The target is a HEAT repeat domain-containing protein from Micromonosporaceae, possibly one domain of a longer chain. Its site spans helices and loops, with an acidic stretch on one side and aromatic and basic residues on the other. The binder is a helical minibinder of 63 residues. All structures here are modelled, and every binding outcome is a prediction drawn from those models rather than a measurement.

Target sequence: MEPIEGLRAELDRLQPADFDDMHENADGVERLAAVCDELPGSADAQLWMPLLFALFERLNDVDLGSPGPAVHTLEATGSGYLPLLADSVRRKPTPLTVWMVNRVLNQHPSDRAAWMELLESVQGAPTASDEAVNDARRFLAYQRGQQPGH

Starting binder: SAIVRRFRAALEDAKKVPNLTEDERKTLKAFEKEFEEFVKKGAPKKEFKELYDAFQEKFGPLI

Predicted complex (target, then binder):
Amino acid sequence: MEPIEGLRAELDRLQPADFDDMHENADGVERLAAVCDELPGSADAQLWMPLLFALFERLNDVDLGSPGPAVHTLEATGSGYLPLLADSVRRKPTPLTVWMVNRVLNQHPSDRAAWMELLESVQGAPTASDEAVNDARRFLAYQRGQQPGH
Amino acid sequence: SAIVRRFRAALEDAKKVPNLTEDERKTLKAFEKEFEEFVKKGAPKKEFKELYDAFQEKFGPLI
């Protein structure tokens, strides 16, 4: 079995209860971190990055960390994850991927206007949860307040 | 526990934000102090979660 296929199987086994802080044996963040530690060595980034976005979309109402090992692993690619992030937000905005857009904006990207428009689009997205819409609204207000006043 | 580890990591990330205002630094120190008091008294997970949510409302956009 290819190393990435075993890691895919571990990701697919993660369930909402694994991340429930009130559940006695919730170890989801630790298990996710263990998979994420191995993903960069398992295959080319274009093969493993979609697995993490699929996870985000499947567990769209689950706190996977703050922002957690999966987000940090994607961000460690530098700019490589950015097209996939934008596609994922267009497809199915989640609280986590909306937060990732805000984290991109916090780095003062040269294409700030495009990321702001993406964040604005969440408010009208039929696939967005109320939580994702709420977060997008909060982050837009924050980012608009960070523009130079003069 | 998972919430405590999550909260501690978020506090460390917030300390790395450049150019926090004086009010933001003061507020961050207050959250950090209350977090450590909760650790010392062995606060229930529900109390950690409530404090974490309040922290994220304030600092989530910055981190």

At the start, the binder's helix 1 meets target D21, E30, D63 and G65. Helix 3 passes target M22 and S66, and the end of the chain rests against target W99, R138, F139 and Y142.

## Variant 1: A2P/A9R

The A2P/A9R substitutions enhance predicted affinity. In helix 1, binder A2 only grazes target D21, whereas the proline ring packs against D21, E24 and A26. Binder A9 has no stable partner, but arginine reaches across target V29 to form a salt bridge with E30. Both add plausible contacts, so neither can take sole credit. The pair is carried forward.

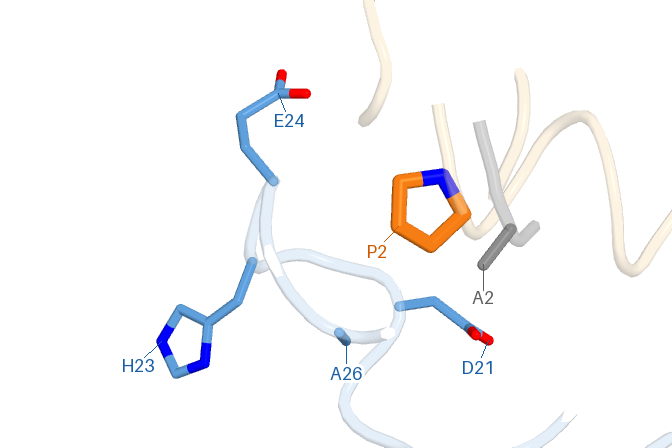
A2P beside target D21, H23, E24 and A26, with the old side chain gray, the new one orange and target residues blue. Only one of the repeated predictions is pictured each time, with dashes for its possible hydrogen bonds; the description keeps to bonds found in a majority of the models.

## Variant 2: Q56L

Carrying Q56L, the binder is predicted to bind like the best design so far. The helix 3 glutamine only brushes target S66, W99 and R138, and leucine finds no lasting contact. Little appears to be lost or gained, and Q56 stays.

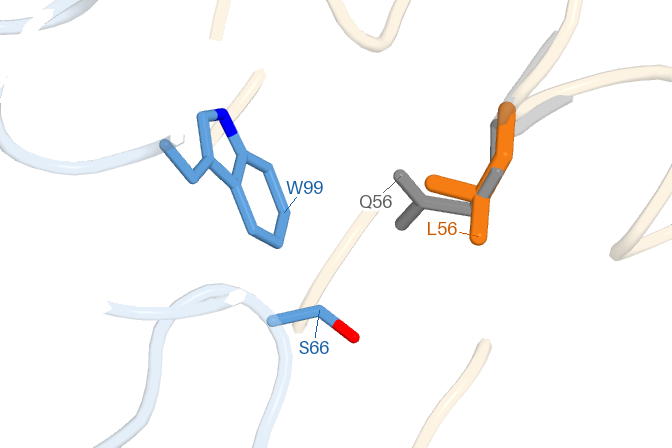
Q56L with target S66 and W99.

## Variant 3: G60S

G60S is a predicted gain for binding. Near the end of helix 3, glycine offers only a backbone hydrogen bond to target W99. Serine keeps it, packs against W99 and F139, and hydrogen-bonds to R138. A small hydroxyl-bearing side chain seems to suit this mixed aromatic and basic surface, even though binder P61 stops packing on R138 and binder D13 on H72. The edit is kept.

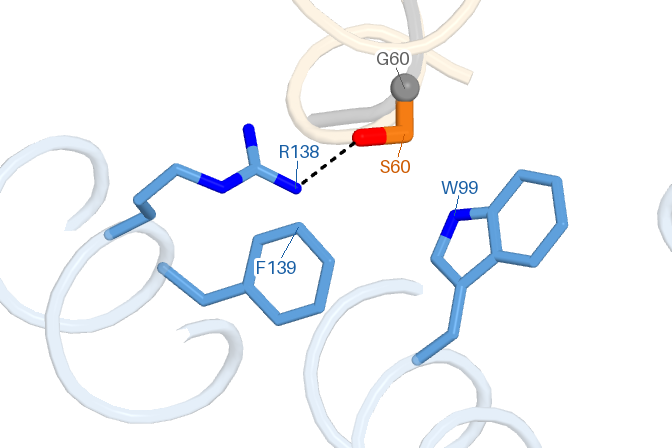
G60S with target W99, R138 and F139.

## Variant 4: R6N/S60F

The predicted outlook for R6N/S60F is strongly negative. Binder R6 forms salt bridges with target D21 and D63 and hydrogen-bonds to the backbone of F19 and D63, while the shorter, neutral asparagine hardly reaches the surface. Binder F60 still packs on target W99 and F139 but has no hydroxyl for R138, and binder E57 also loses its packing and backbone bond to that arginine. Either set of losses could contribute, and both edits are dropped.

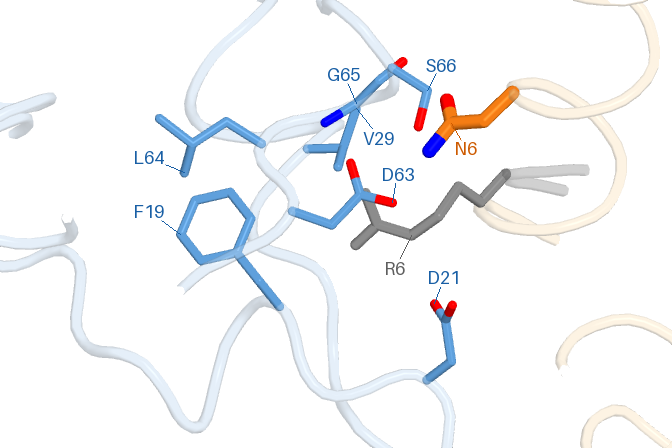
R6N with target F19, D21, V29, D63, L64, G65 and S66.

## Variant 5: L62M

The L62M change is neutral for predicted binding. At the end of helix 3, leucine and methionine both lie against target Y142, so one hydrophobic contact simply replaces another. L62 is retained.

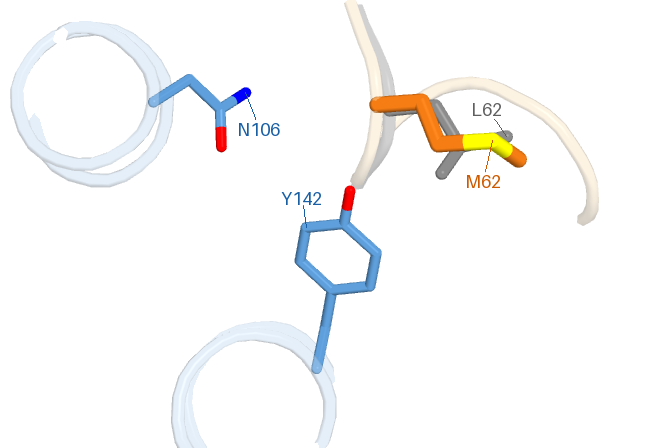
L62M with target N106 and Y142.

## Variant 6: I3N

The I3N substitution sharply reduces predicted affinity. Binder I3 packs on target D21, and asparagine keeps that contact while adding a hydrogen bond. Its neighbours shift, however: binder P2 leaves target D21 and A26 for E30, and binder R5 loses its bond to the A26 backbone. The new bond may come at the cost of how helix 1 sits. I3 stays.

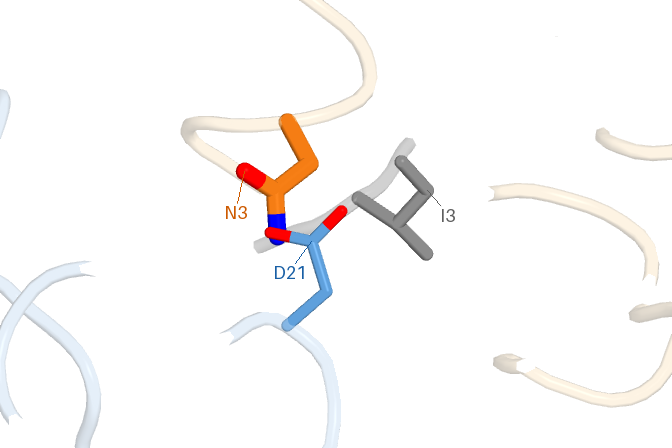
I3N with target D21.

## Variant 7: L62S

With L62S, the binder is expected to bind about as well as the best design so far. Serine gives up leucine's packing on target Y142 and only skims Y142 and N106. Together with L62M, this suggests that the side chain here contributes little. The edit is not adopted.

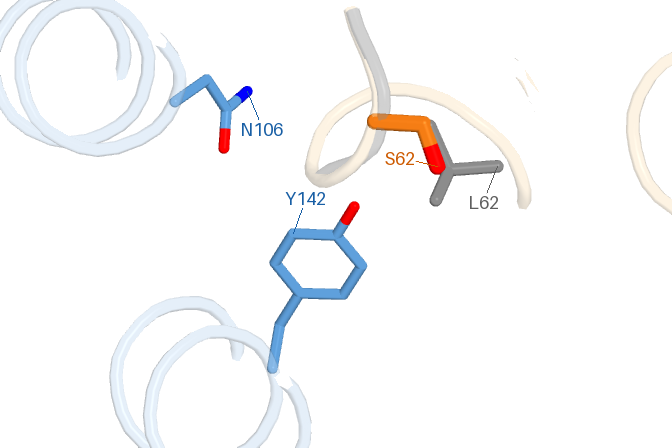
L62S with target N106 and Y142.

## Variant 8: P2Y

P2Y is a predicted loss for binding. The compact proline sits against target D21, E24 and A26, whereas tyrosine packs on V29 instead. Binder R5 and R6 also lose their bonds to the backbone of target A26 and F19, respectively. The larger ring probably displaces the start of helix 1, and P2 is retained.

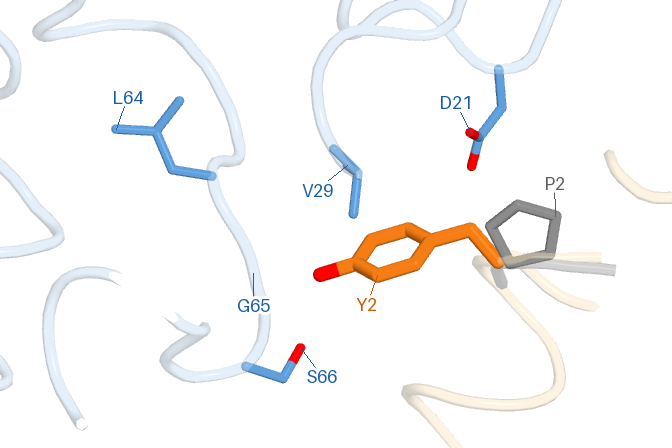
P2Y, with the old binder laid onto the new pose, and target D21, V29, L64, G65 and S66.

## Variant 9: D13I

For D13I, the predicted outlook is negative. Binder D13, further along helix 1, hydrogen-bonds to target H72. Isoleucine cannot do so and makes only glancing contact with S66, while binder P2, R5 and R6 each lose a contact. The polar link to histidine may help hold the whole helix in place. The edit is discarded.

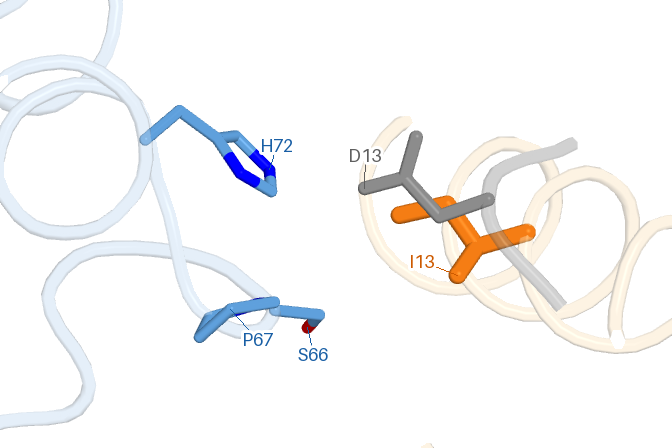
D13I with target S66, P67 and H72.

## Variant 10: K45P

The K45P change leaves predicted binding about the same. In helix 3, lysine packs on target M22 and forms a salt bridge with E24, whereas proline keeps only the packing. The salt bridge thus appears dispensable, although K45 stays.

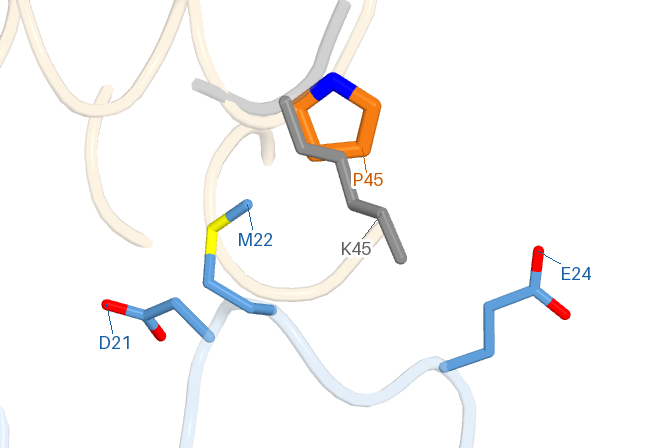
K45P with target D21, M22 and E24.

## Variant 11: I3Q

The I3Q substitution reduces predicted affinity, though less severely than I3N. Glutamine likewise adds a hydrogen bond to target D21, and the same rearrangement follows, with binder P2 leaving D21 and A26 and binder R5 releasing the A26 backbone. The repetition suggests that nonpolar packing here seats the helix better than an amide does. I3 is again retained.

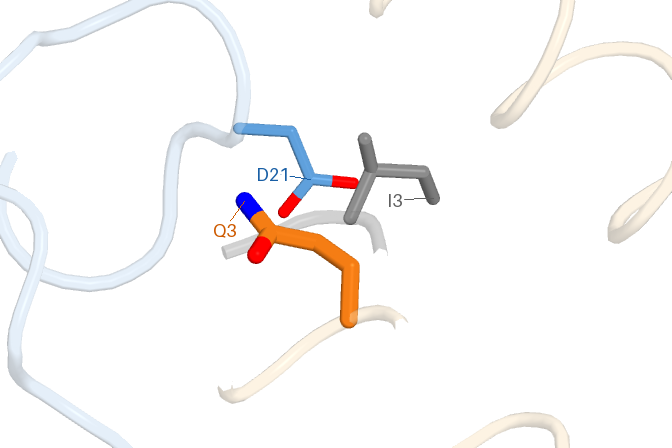
I3Q with target D21.

## Variant 12: R6N/I63M

Carrying R6N/I63M, the binder is predicted to bind better than the best design so far. Position 6 again gives up its salt bridges to target D21 and D63. At the binder's C terminus, methionine packs on target W99 as isoleucine does, but the backbone hydrogen bond moves from target R103 to N106. Binder I3 also gains a backbone-to-backbone bond with target D21, and binder K49 packs on M22.

Neither edit is isolated, but the R6 salt bridges are evidently not essential in the model. This points to S60F as the likelier cause of the loss in variant 4. Both R6N and I63M are carried forward.

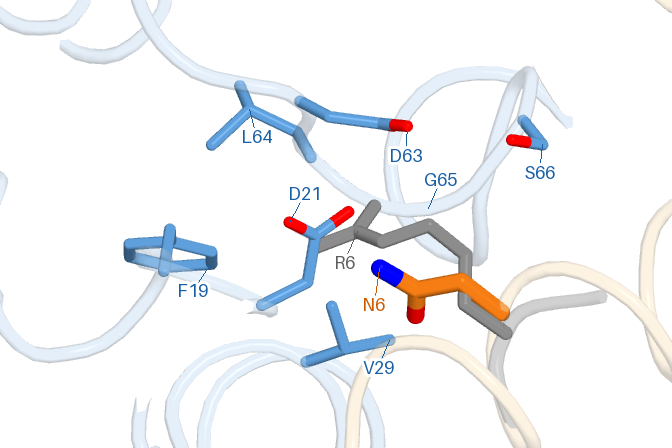
R6N with target F19, D21, V29, D63, L64, G65 and S66.

## Variant 13: I3N/Q56N

I3N/Q56N is a predicted loss for binding. Binder N3 again adds a side-chain hydrogen bond to target D21, and binder N56 trades glutamine's faint contacts for a backbone bond to R138. Meanwhile, binder P2 comes away from target H23 and E24, and binder R9 loses its salt bridge to E30. This fits the earlier behaviour of I3N, although Q56N may contribute. Neither is kept.

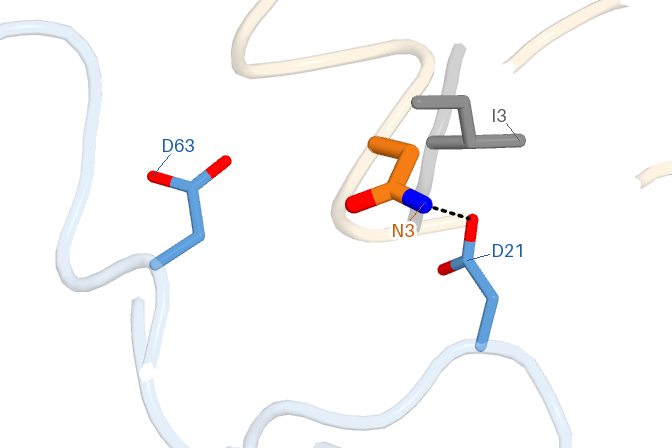
I3N with target D21 and D63.

## Variant 14: N6Q/K45W

The modelled outlook for N6Q/K45W is negative. Binder Q6 reaches further than asparagine, bonding to target D63 and packing on G65. Binder W45 packs on target D21 and M22 and bonds to D21, but lacks lysine's salt bridge to E24. That bridge is also absent in the neutral K45P, so a likelier explanation is the loss of binder I3's backbone bond to D21 and binder K49's packing on M22. The two edits cannot be separated, and both are dropped.

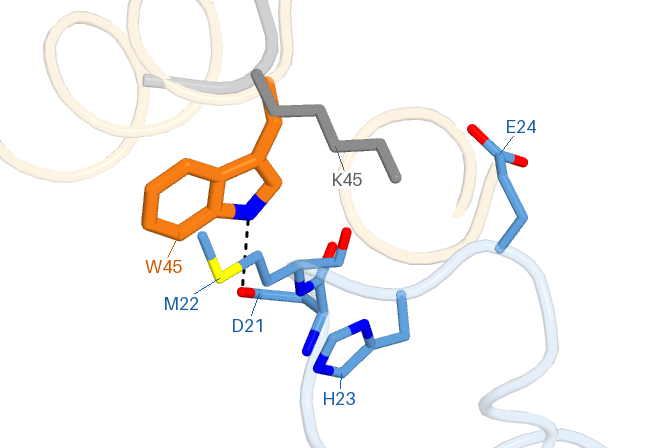
K45W with target D21, M22, H23 and E24.

## Variant 15: D13E

The D13E change helps predicted binding. Glutamate preserves aspartate's hydrogen bond to target H72 and, being one methylene longer, also packs on P67. Binder N6 gains a hydrogen bond to target D21, and binder Q56 gains one to S66. Set beside D13I, this suggests that extra packing pays here when the polar link survives. The edit is kept.

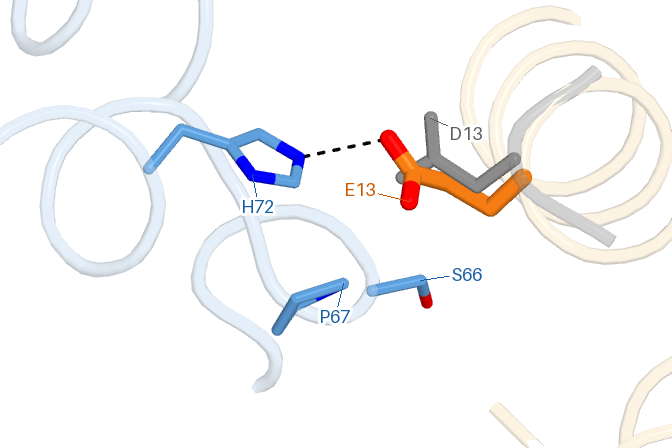
D13E with target S66, P67 and H72.

## Variant 16: R5K/N6E

The R5K/N6E substitutions are neutral with respect to predicted affinity. Binder K5 keeps arginine's salt bridge to target E30 but loses the bond to the A26 backbone. Binder E6 exchanges asparagine's bond to target D21 for packing on G65 and bonds to S66, while bringing its negative charge close to target D63. Gains and losses may cancel, and the pair is not adopted.

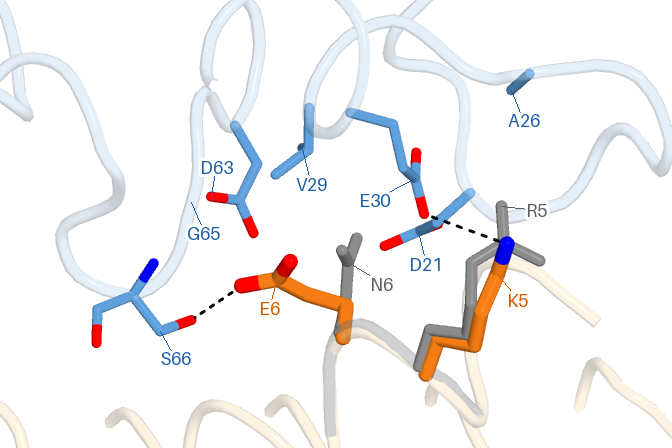
N6E and R5K with target D21, A26, V29, E30, D63, G65 and S66.

## The final design

The best design overall is variant 15, which carries A2P/R6N/A9R/D13E/G60S/I63M. It is predicted to bind far better than the starting design, and its interface is modelled with confidence.

Final binder: SPIVRNFRRALEEAKKVPNLTEDERKTLKAFEKEFEEFVKKGAPKKEFKELYDAFQEKFSPLM

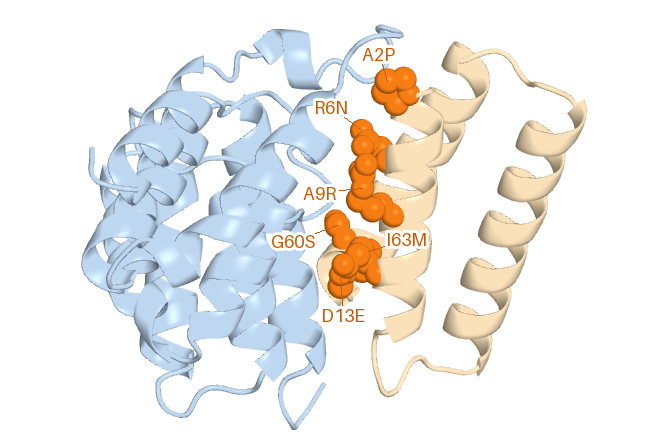
The whole final complex, with the target pale blue, the binder pale orange and side chains that differ from the start as orange spheres.

## What the target wants from a binder

Along binder helix 1, the predictions favor a compact proline at position 2 and a nonpolar isoleucine at 3, both against the target loop around D21. The best design places basic side chains at 5 and 9 toward target E30, although R9 is tested only together with P2. Position 13 does best with a glutamate that reaches both target H72 and P67. Position 6 need not be basic, even beside target D21 and D63.

At the binder's C-terminal end, the predictions favor a small polar serine at 60, touching target W99, R138 and F139. Around it, binder E57 pairs with R138, P61 packs on F139 and Y142, and a hydrophobic residue at 63 covers W99. Binder positions 45, 56 and 62 each tolerate at least one very different side chain.

The predictions argue against amides at binder position 3, tyrosine at 2, isoleucine at 13 and, less certainly, bulky aromatics at 45 and 60. An added hydrogen bond is not favored when it unseats the neighbouring contacts of helix 1.